User: The target is a DUF4783 domain-containing protein from Catalimonadaceae.

Target sequence: MIYLCRKVLLGLIISSLLGGIQPLQAQADVINNVRDALKSGSSRELSKYLNNTVEISINGEEASYSRNQAEFVLKDFFSKYPPQDFRYVHQGSSKEGLKYTVGTFVHDRGEFRVFMLIKQFGGSYLVDKINFTRE

Starting minibinder sequence: SLEKLFEKMVETIKENNLSAELAEMLFEQFLMYVRVIMRRKFEESGEESEAEFKARLRKMLREFRIKFAKEYKEIYGEDYEVQ

Here is the predicted structure of the unmutated complex.
């Protein structure tokens, strides 16, 4: 009886510790879901992670869009450049919840370098800027 | 010039005491800009092949990484990874 109670108590302690990492898991979920959306060329899925106003730059041509406008801009981009792959090559974050990513977007005629700025807003991470620049 | 813009970026990092992470972020954005400017000049010129341009661009990006690594070491006392 004492042996079984100790194993149950140890399980509760481990569950407690795992519960404390949820904020890191939420950040990782956004990073992974954005990668998957870019890799699949889904402007609809990508738009779920955009801020209400997002800056999009394509080969140095920069503008600010609402989330809904950005979905159409991204749909047009993926139509012109259907992705074959997307991979992150570098990431960094500050203590204040600012995160940036650098990735490679592969299509049938070449590659884009992709820079993204991801900011924390009330416990959620949203994409604030995306820069697509030909390699 | 790209050299002047690089120098301005370094000044901004120093004068505002930016963290190492923000400095690295600014540098990545600078390298994105170098790609844009260099490709625009390549397309206007018409004097180079794509392969020649990519080799020249790669060399220029590497040179800026080396310059940034020196500034980074001076400012933060840490090594910056040059690729």
């Amino acid at each position: 009886m004492i042996y079984l109670c100790r194993k149950v108590l140890l399980g509760l302690i481990i569950s407690s510790l795992l519960g404390g990492i949820q904020p890191l898991q939420a950040q990782a979920d956004v990073i992974n879901n954005v990668r998957d959306a870019l890799k699949s060329g889904s402007s609809r899925e990508l738009s779920k992670y955009l801020n209400n106003t997002v800056e999009i730059s394509i080969n140095g041509e920069e503008a600010s869009y609402s989330r809904n406008q950005a979905e159409f801009v991204l749909k047009d981009f993926f139509s012109k450049y259907p992705p074959q792959d997307f991979r992150y090559v570098h990431q960094g974050s500050s203590k204040e919840g600012l995160k940036y990513t650098v990735g490679t977007f592969v299509h049938d005629r070449g590659e884009f370098r992709v820079f993204m700025l991801i900011k924390q807003f009330g416990g959620s991470y949203l994409v604030d800027k995306i820069n697509f620049t030909r390699e | 010039s790209l050299e002047k813009l690089f120098e301005k970026m370094v000044e901004t990092i120093k004068e505002n005491n930016l963290s190492a992470e923000l400095a690295e972020m600014l540098f990545e954005q600078f390298l994105m800009y170098v790609r844009v400017i260099m490709r625009r000049k390549f397309e206007e010129s018409g004097e180079e092949s794509e392969a020649e341009f990519k080799a020249r661009l790669r060399k220029m990006l590497r040179e800026f990484r080396i310059k940034f690594a020196k500034e980074y070491k001076e400012i933060y006392g840490e090594d910056y990874e040059v690729q």

Reply: All structures and outcomes here are computed, so the rankings express how good an interface is predicted to be, with no experiment behind them.

User: With the starting design as the parent, what does M32->L do?

Reply: M32, on the binder's second helix, rests against target strand residues R113, F115, N131 and T133. Leucine is strongly disfavored by the calculation. The variant cannot be placed reliably on the target, possibly because a shorter, branched side chain fails to follow the surface as flexible methionine does.

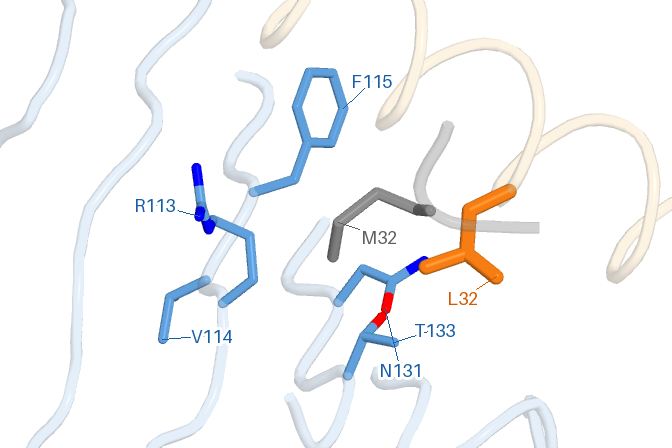
M32->L near target R113, F115, N131 and T133, with the old side chain gray, the new one orange and target residues blue. Only one of the repeated predictions is pictured each time, with dashes for its possible hydrogen bonds; the text counts only contacts that most of the models share.

User: What about E24->L, M32->W and R35->D together?

Reply: On the same helix as M32, binder E24 grazes target H90 and Y100, while binder R35 touches target T133 and forms a salt bridge with E135. This variant ranks far worse, and its docking is uncertain. Tryptophan may be too bulky and aspartate may repel target E135, but their effects cannot be separated.

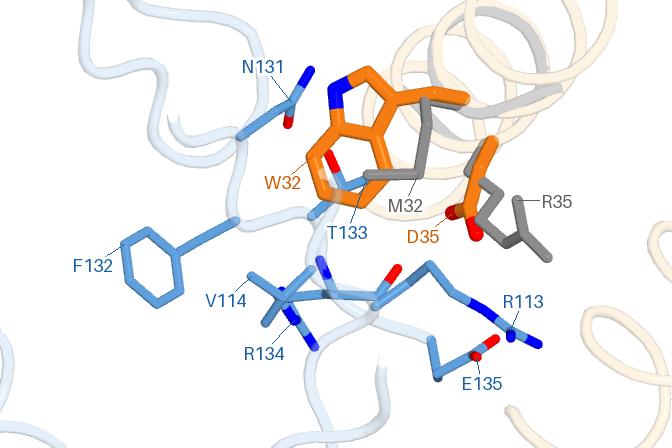
M32->W and R35->D overlaid on the parent's pose, near target R113, T133 and E135.

User: How do E24->F, M32->Y and V36->S fare?

Reply: Besides the E24 and M32 contacts, this involves binder V36, which leans on the target loop at N59 and G60. The combination is predicted to destabilize the complex greatly, and no dependable arrangement emerges. The rings might crowd the interface, while serine offers the loop less nonpolar surface.

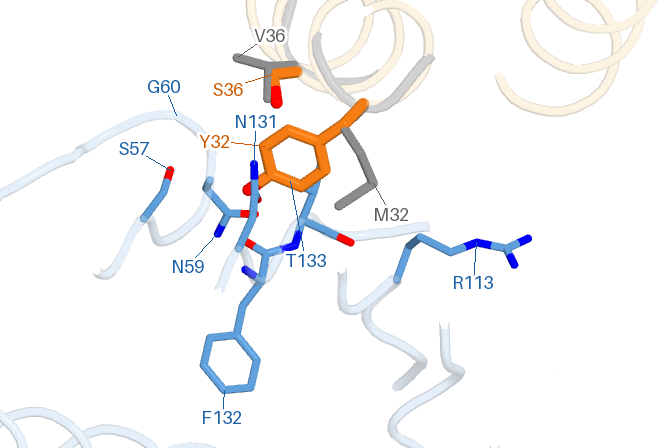
M32->Y and V36->S overlaid on the parent's pose, near target N59, G60, R113 and N131.

User: What happens with M25->L alone?

Reply: M25, also on the binder's second helix, covers a hydrophobic patch of target L98, Y100 and F115. The mutation is predicted to diminish binding sharply, leaving the binder's position unresolved. Since leucine is also hydrophobic, the patch probably depends on methionine's reach or shape.

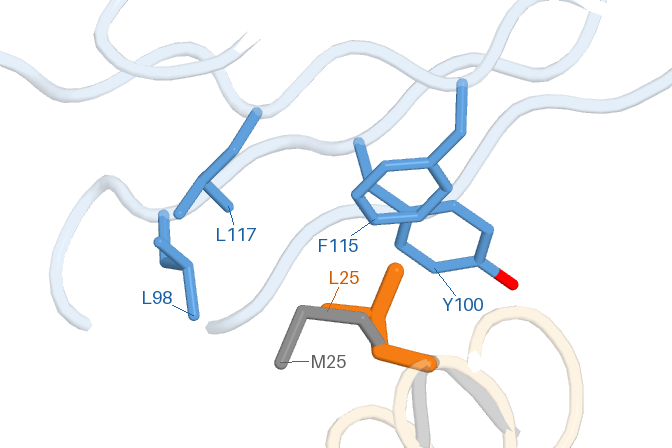
M25->L superimposed on the parent's pose, beside target L98, Y100 and F115.

User: And Q29->W?

Reply: Binder Q29 lies against target F115 and hydrogen-bonds to K129. With tryptophan the design ranks far worse and has no trustworthy placement. A plausible cause is that the large indole lacks glutamine's oxygen for accepting a hydrogen bond from lysine.

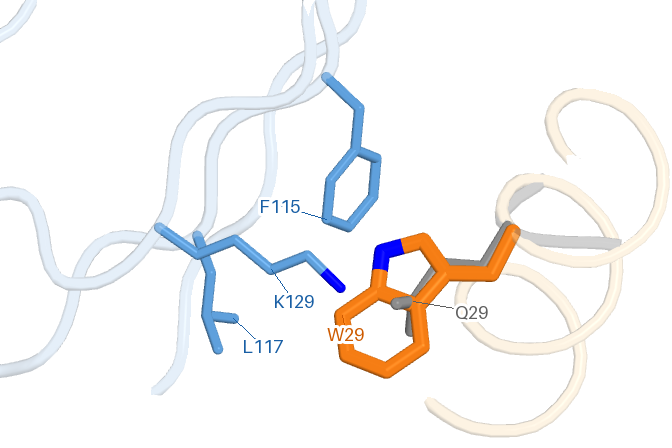
Q29->W superimposed on the parent's pose, beside target F115, L117 and K129.

User: What comes of combining E28->I, R39->K and E43->Q?

Reply: Along the second helix, binder E28 touches target V102, binder R39 lies along target R134 and hydrogen-bonds to the E135 backbone, and binder E43 forms a salt bridge with target R134. The calculation heavily disfavors this set and yields no reliable contacts. Losing the charge pair and shortening the arginine could both contribute, as could the branched isoleucine.

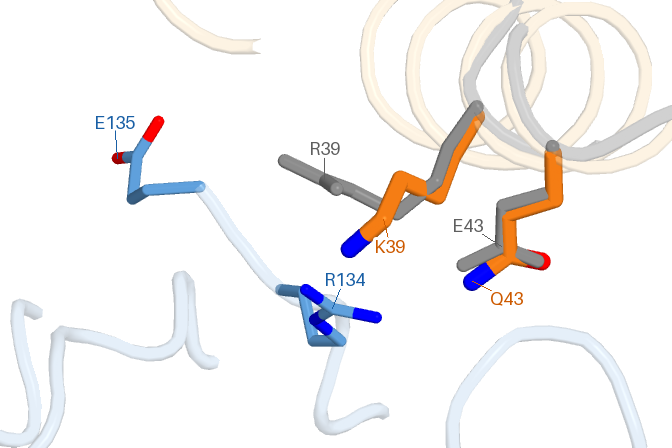
R39->K and E43->Q overlaid on the parent's pose, near target R134 and E135.

User: How does M32->Q compare with the parent?

Reply: This replaces the methionine spanning target R113, F115, N131 and T133. A large loss of binding is predicted, with no clear docking. Glutamine is similar in length and flexibility, which suggests that methionine's nonpolar character matters too.

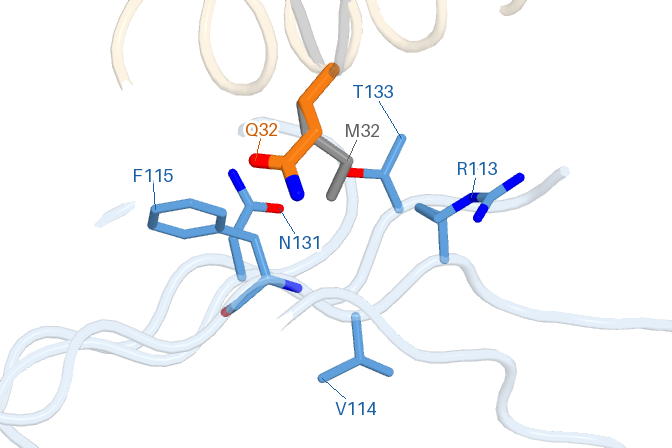
M32->Q set onto the parent's pose, among target R113, F115, N131 and T133.

User: What does E24->L do by itself?

Reply: Binder E24 makes only glancing contact with target H90 and Y100. Leucine ranks worse, though the drop is less severe than those so far. The complex is not modelled with confidence, and such faint original contacts do not explain the loss.

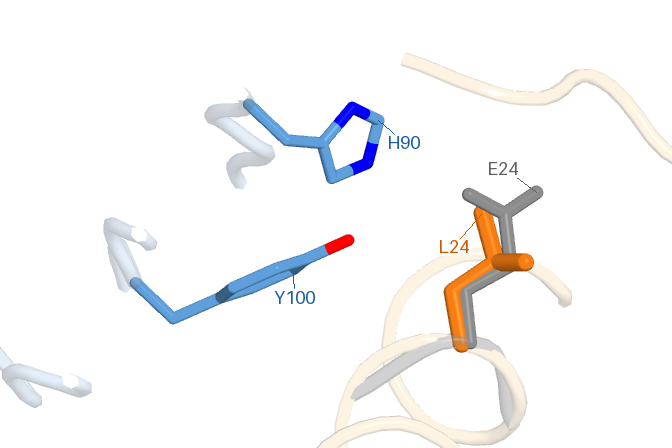
E24->L set onto the parent's pose, beside target H90 and Y100.

User: What about M25->F?

Reply: The binder's methionine sits on target L98, Y100 and F115. Phenylalanine is predicted to destabilize the complex severely, and the binder finds no convincing position. Aromatic rings often pair well, but a rigid ring may not fit where a pliable chain does.

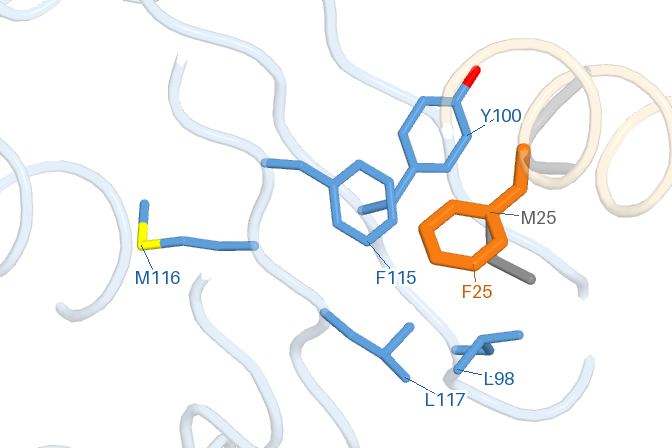
M25->F overlaid on the parent's pose, near target L98, Y100, F115 and L117.

User: And E28->A?

Reply: Binder E28 lies against target V102, on a strand. Alanine is favored by the calculation, and this variant becomes the parent. A28 contacts target F115, binder M32 adds target V114, and the binder's terminal Q83 gains a hydrogen bond to target H90. Removing a long, charged side chain from a nonpolar surface probably lets the helix settle more snugly.

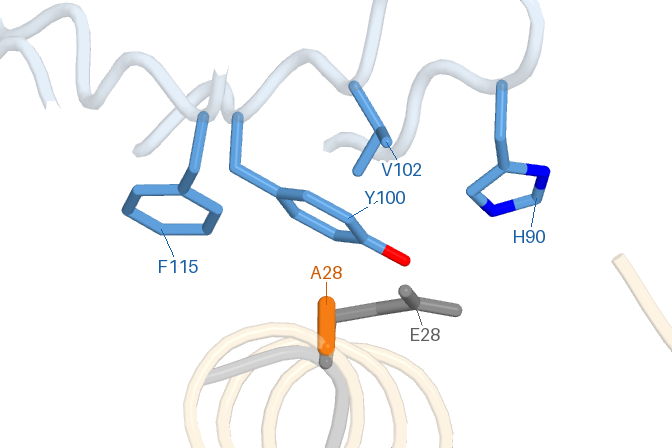
E28->A with target H90, Y100, V102 and F115.

User: From that parent, what do A28->V, Q29->Y and M32->D give?

Reply: All three binder residues touch target F115, and Q29 also bonds to target K129. The variant ranks far worse, without a credible docked structure. Added bulk at 28 and 29, or a charge in place of methionine, could each disturb the fit around F115.

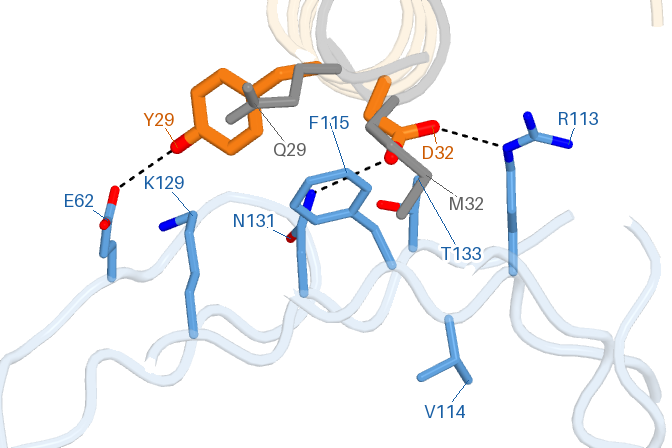
M32->D and Q29->Y with target R113, F115, K129 and N131.

User: How about M32->F with E50->W?

Reply: Binder M32 now meets target R113, V114, F115, N131 and T133, while E50, on the binder's third helix, just brushes target R134. The pair is predicted to diminish binding greatly, and the new contacts are uncertain. Another poor fit at 32 seems likely, although the tryptophan may share responsibility.

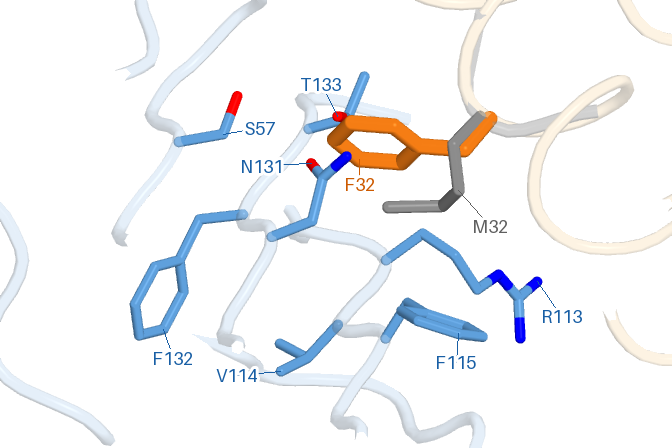
M32->F superimposed on the parent's pose, among target R113, V114, F115 and N131.

User: What is the effect of Y33->K and R40->K?

Reply: Both are on the binder's second helix, where Y33 has no consistent target contact and R40 skims the target loop at N59, G60 and E61. Together the mutations are predicted to boost binding, so both are carried forward. Neither lysine holds a lasting contact, but binder V36 now also reaches target T133. A subtle change in seating is possible, though the contacts offer no firm explanation.

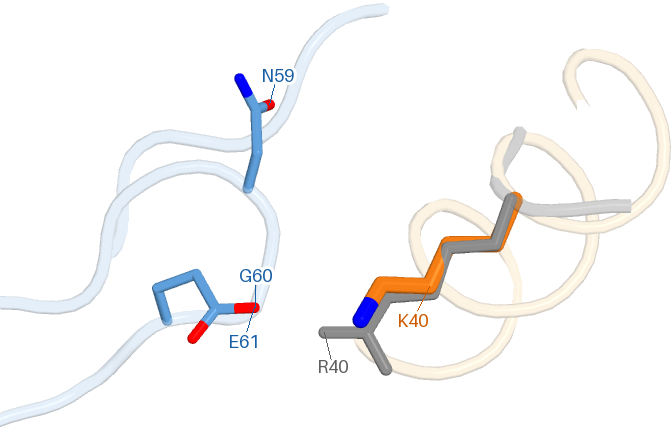
R40->K beside target N59, G60 and E61.

User: What about E24->D, R35->Q and R39->H?

Reply: Binder E24 grazes target H90 and Y100. Binder R35 lies against target R113 and T133 and pairs with E135, while binder R39 meets target R134 and the E135 backbone. This variant is strongly disfavored by the calculation.

Binder D24 hydrogen-bonds to target H90 and Y100, Q35 bonds to the target's R134 backbone, and H39 keeps the arginine's partners. However, the binder shifts, losing the salt bridge at 35, its A28 contact with target F115 and its Q83 bond to target H90. The new hydrogen bonds apparently cannot repay those losses.

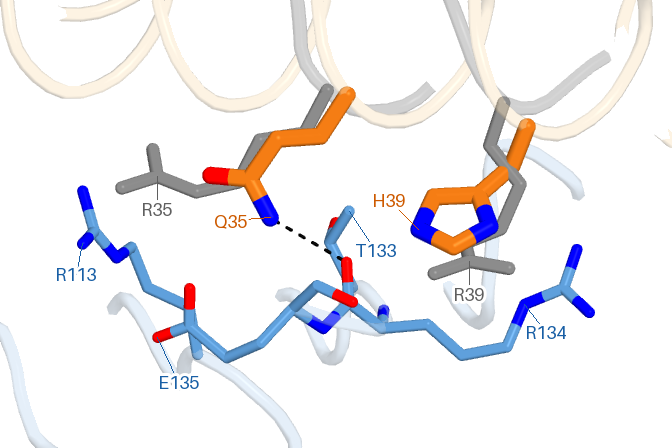
R35->Q and R39->H with target R113, T133, R134 and E135.

User: And M32->K with R39->E?

Reply: In this parent, M32 covers target R113, V114, F115 and N131, and binder R39 bonds to the target's E135 backbone while lying near the like-charged R134. The prediction is a much less stable complex, with no well-defined geometry. Lysine may be repelled by target R113, and glutamate, though complementary to R134, cannot donate arginine's hydrogen bond.

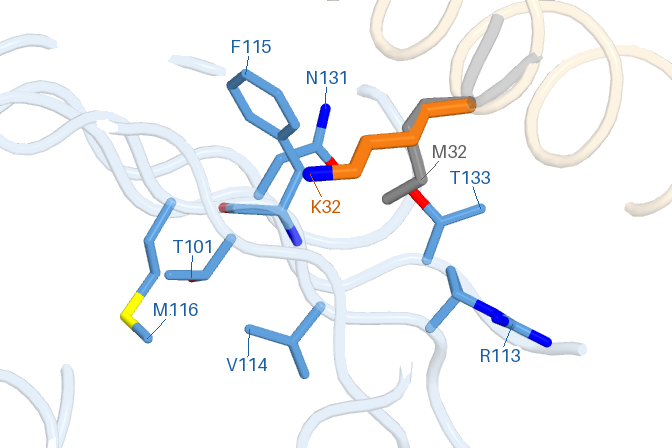
M32->K overlaid on the parent's pose, among target R113, V114, F115 and N131.

User: How do N16->K, M60->E and Q83->H fare?

Reply: N16 and M60, on the binder's first and third helices, have no persistent target contact, while its Q83 touches and hydrogen-bonds to target H90. The variant ranks better and becomes the parent. H83 keeps both interactions, and K16 and E60 remain off the interface. The histidine ring might suit target H90, or the new charges might help the binder's helices, but no single mutation can be credited.

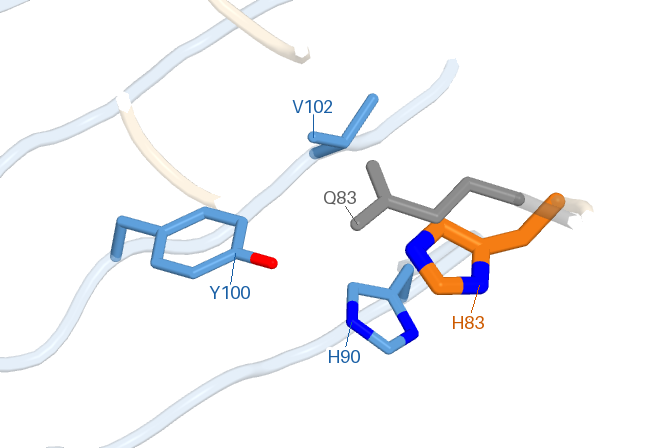
Q83->H with target H90, Y100 and V102.

User: What does E24->I do?

Reply: Binder E24 still only brushes target H90 and Y100. Isoleucine ranks far worse. It brushes the same two residues, so the contacts leave the result unexplained. Taken with the leucine variant, it hints that a hydrophobic side chain is unsuited to this edge of the interface.

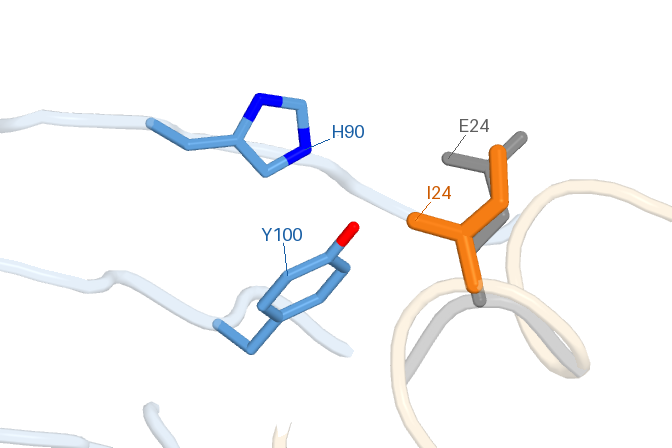
E24->I beside target H90 and Y100.

User: What about M25->I, M32->T and R35->N?

Reply: Binder M25 rests on target Y100 and F115, binder M32 on target R113, V114, F115 and N131, and binder R35 pairs with target E135. These mutations are predicted to diminish binding steeply, and the binder cannot be positioned with any certainty. All three side chains are shorter, so they may fail to reach their partners, and asparagine cannot form the salt bridge.

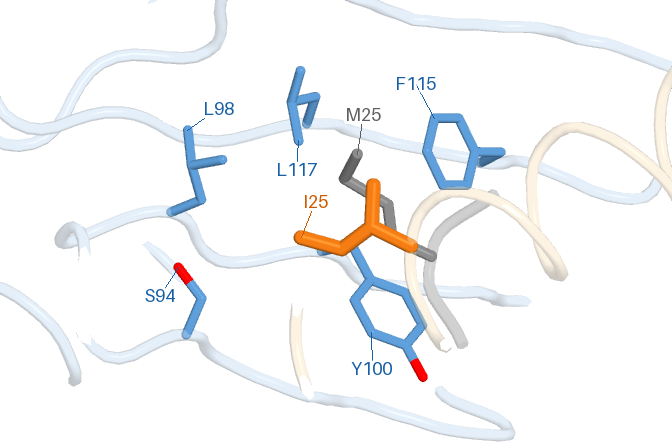
M25->I with target L98, Y100, F115 and L117.

User: Which design ranks best overall, and what does this target want from a binder?

Reply: The best carries N16->K, E28->A, Y33->K, R40->K, M60->E and Q83->H. It ranks far better than the start, and its interface is predicted with confidence.

Final sequence: SLEKLFEKMVETIKEKNLSAELAEMLFAQFLMKVRVIMRKKFEESGEESEAEFKARLRKELREFRIKFAKEYKEIYGEDYEVH

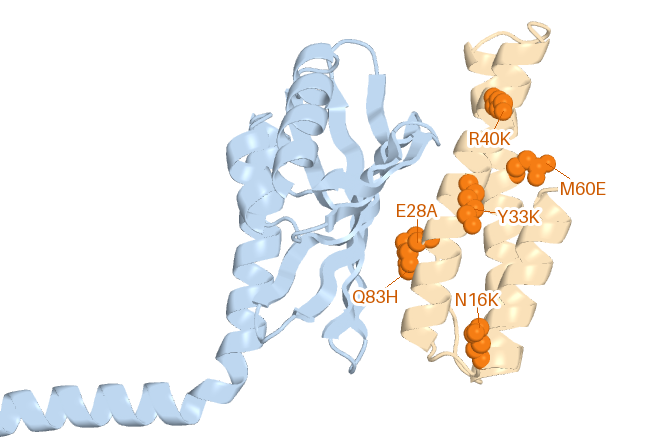
The whole final complex, with the target pale blue, the binder pale orange and side chains that differ from the start as orange spheres.

The predictions favor a helix laid across the target's strands, with binder M25, A28, Q29 and M32 gathered around target F115. Positions 25 and 32 suit flexible, nonpolar methionine: leucine or phenylalanine at 25, and leucine or glutamine at 32, each rank far worse alone. Position 28 prefers small alanine to glutamate, and position 29 suits a glutamine that can hydrogen-bond to target K129.

Further along, the favored designs keep binder V36 against target N59, G60 and T133. Long, charged side chains hold the target's end, with binder R35 and E43 forming salt bridges to target E135 and R134 respectively, and binder R39 bonding to the E135 backbone. These four binder positions change only in combinations, so their individual importance is less certain. At the other side, binder E21 rests on target S93 and S94, and binder H83 hydrogen-bonds to target H90.

The calculations argue against replacing either interface methionine, crowding target F115 with aromatic rings, putting leucine or isoleucine at binder position 24, or giving up the salt bridges.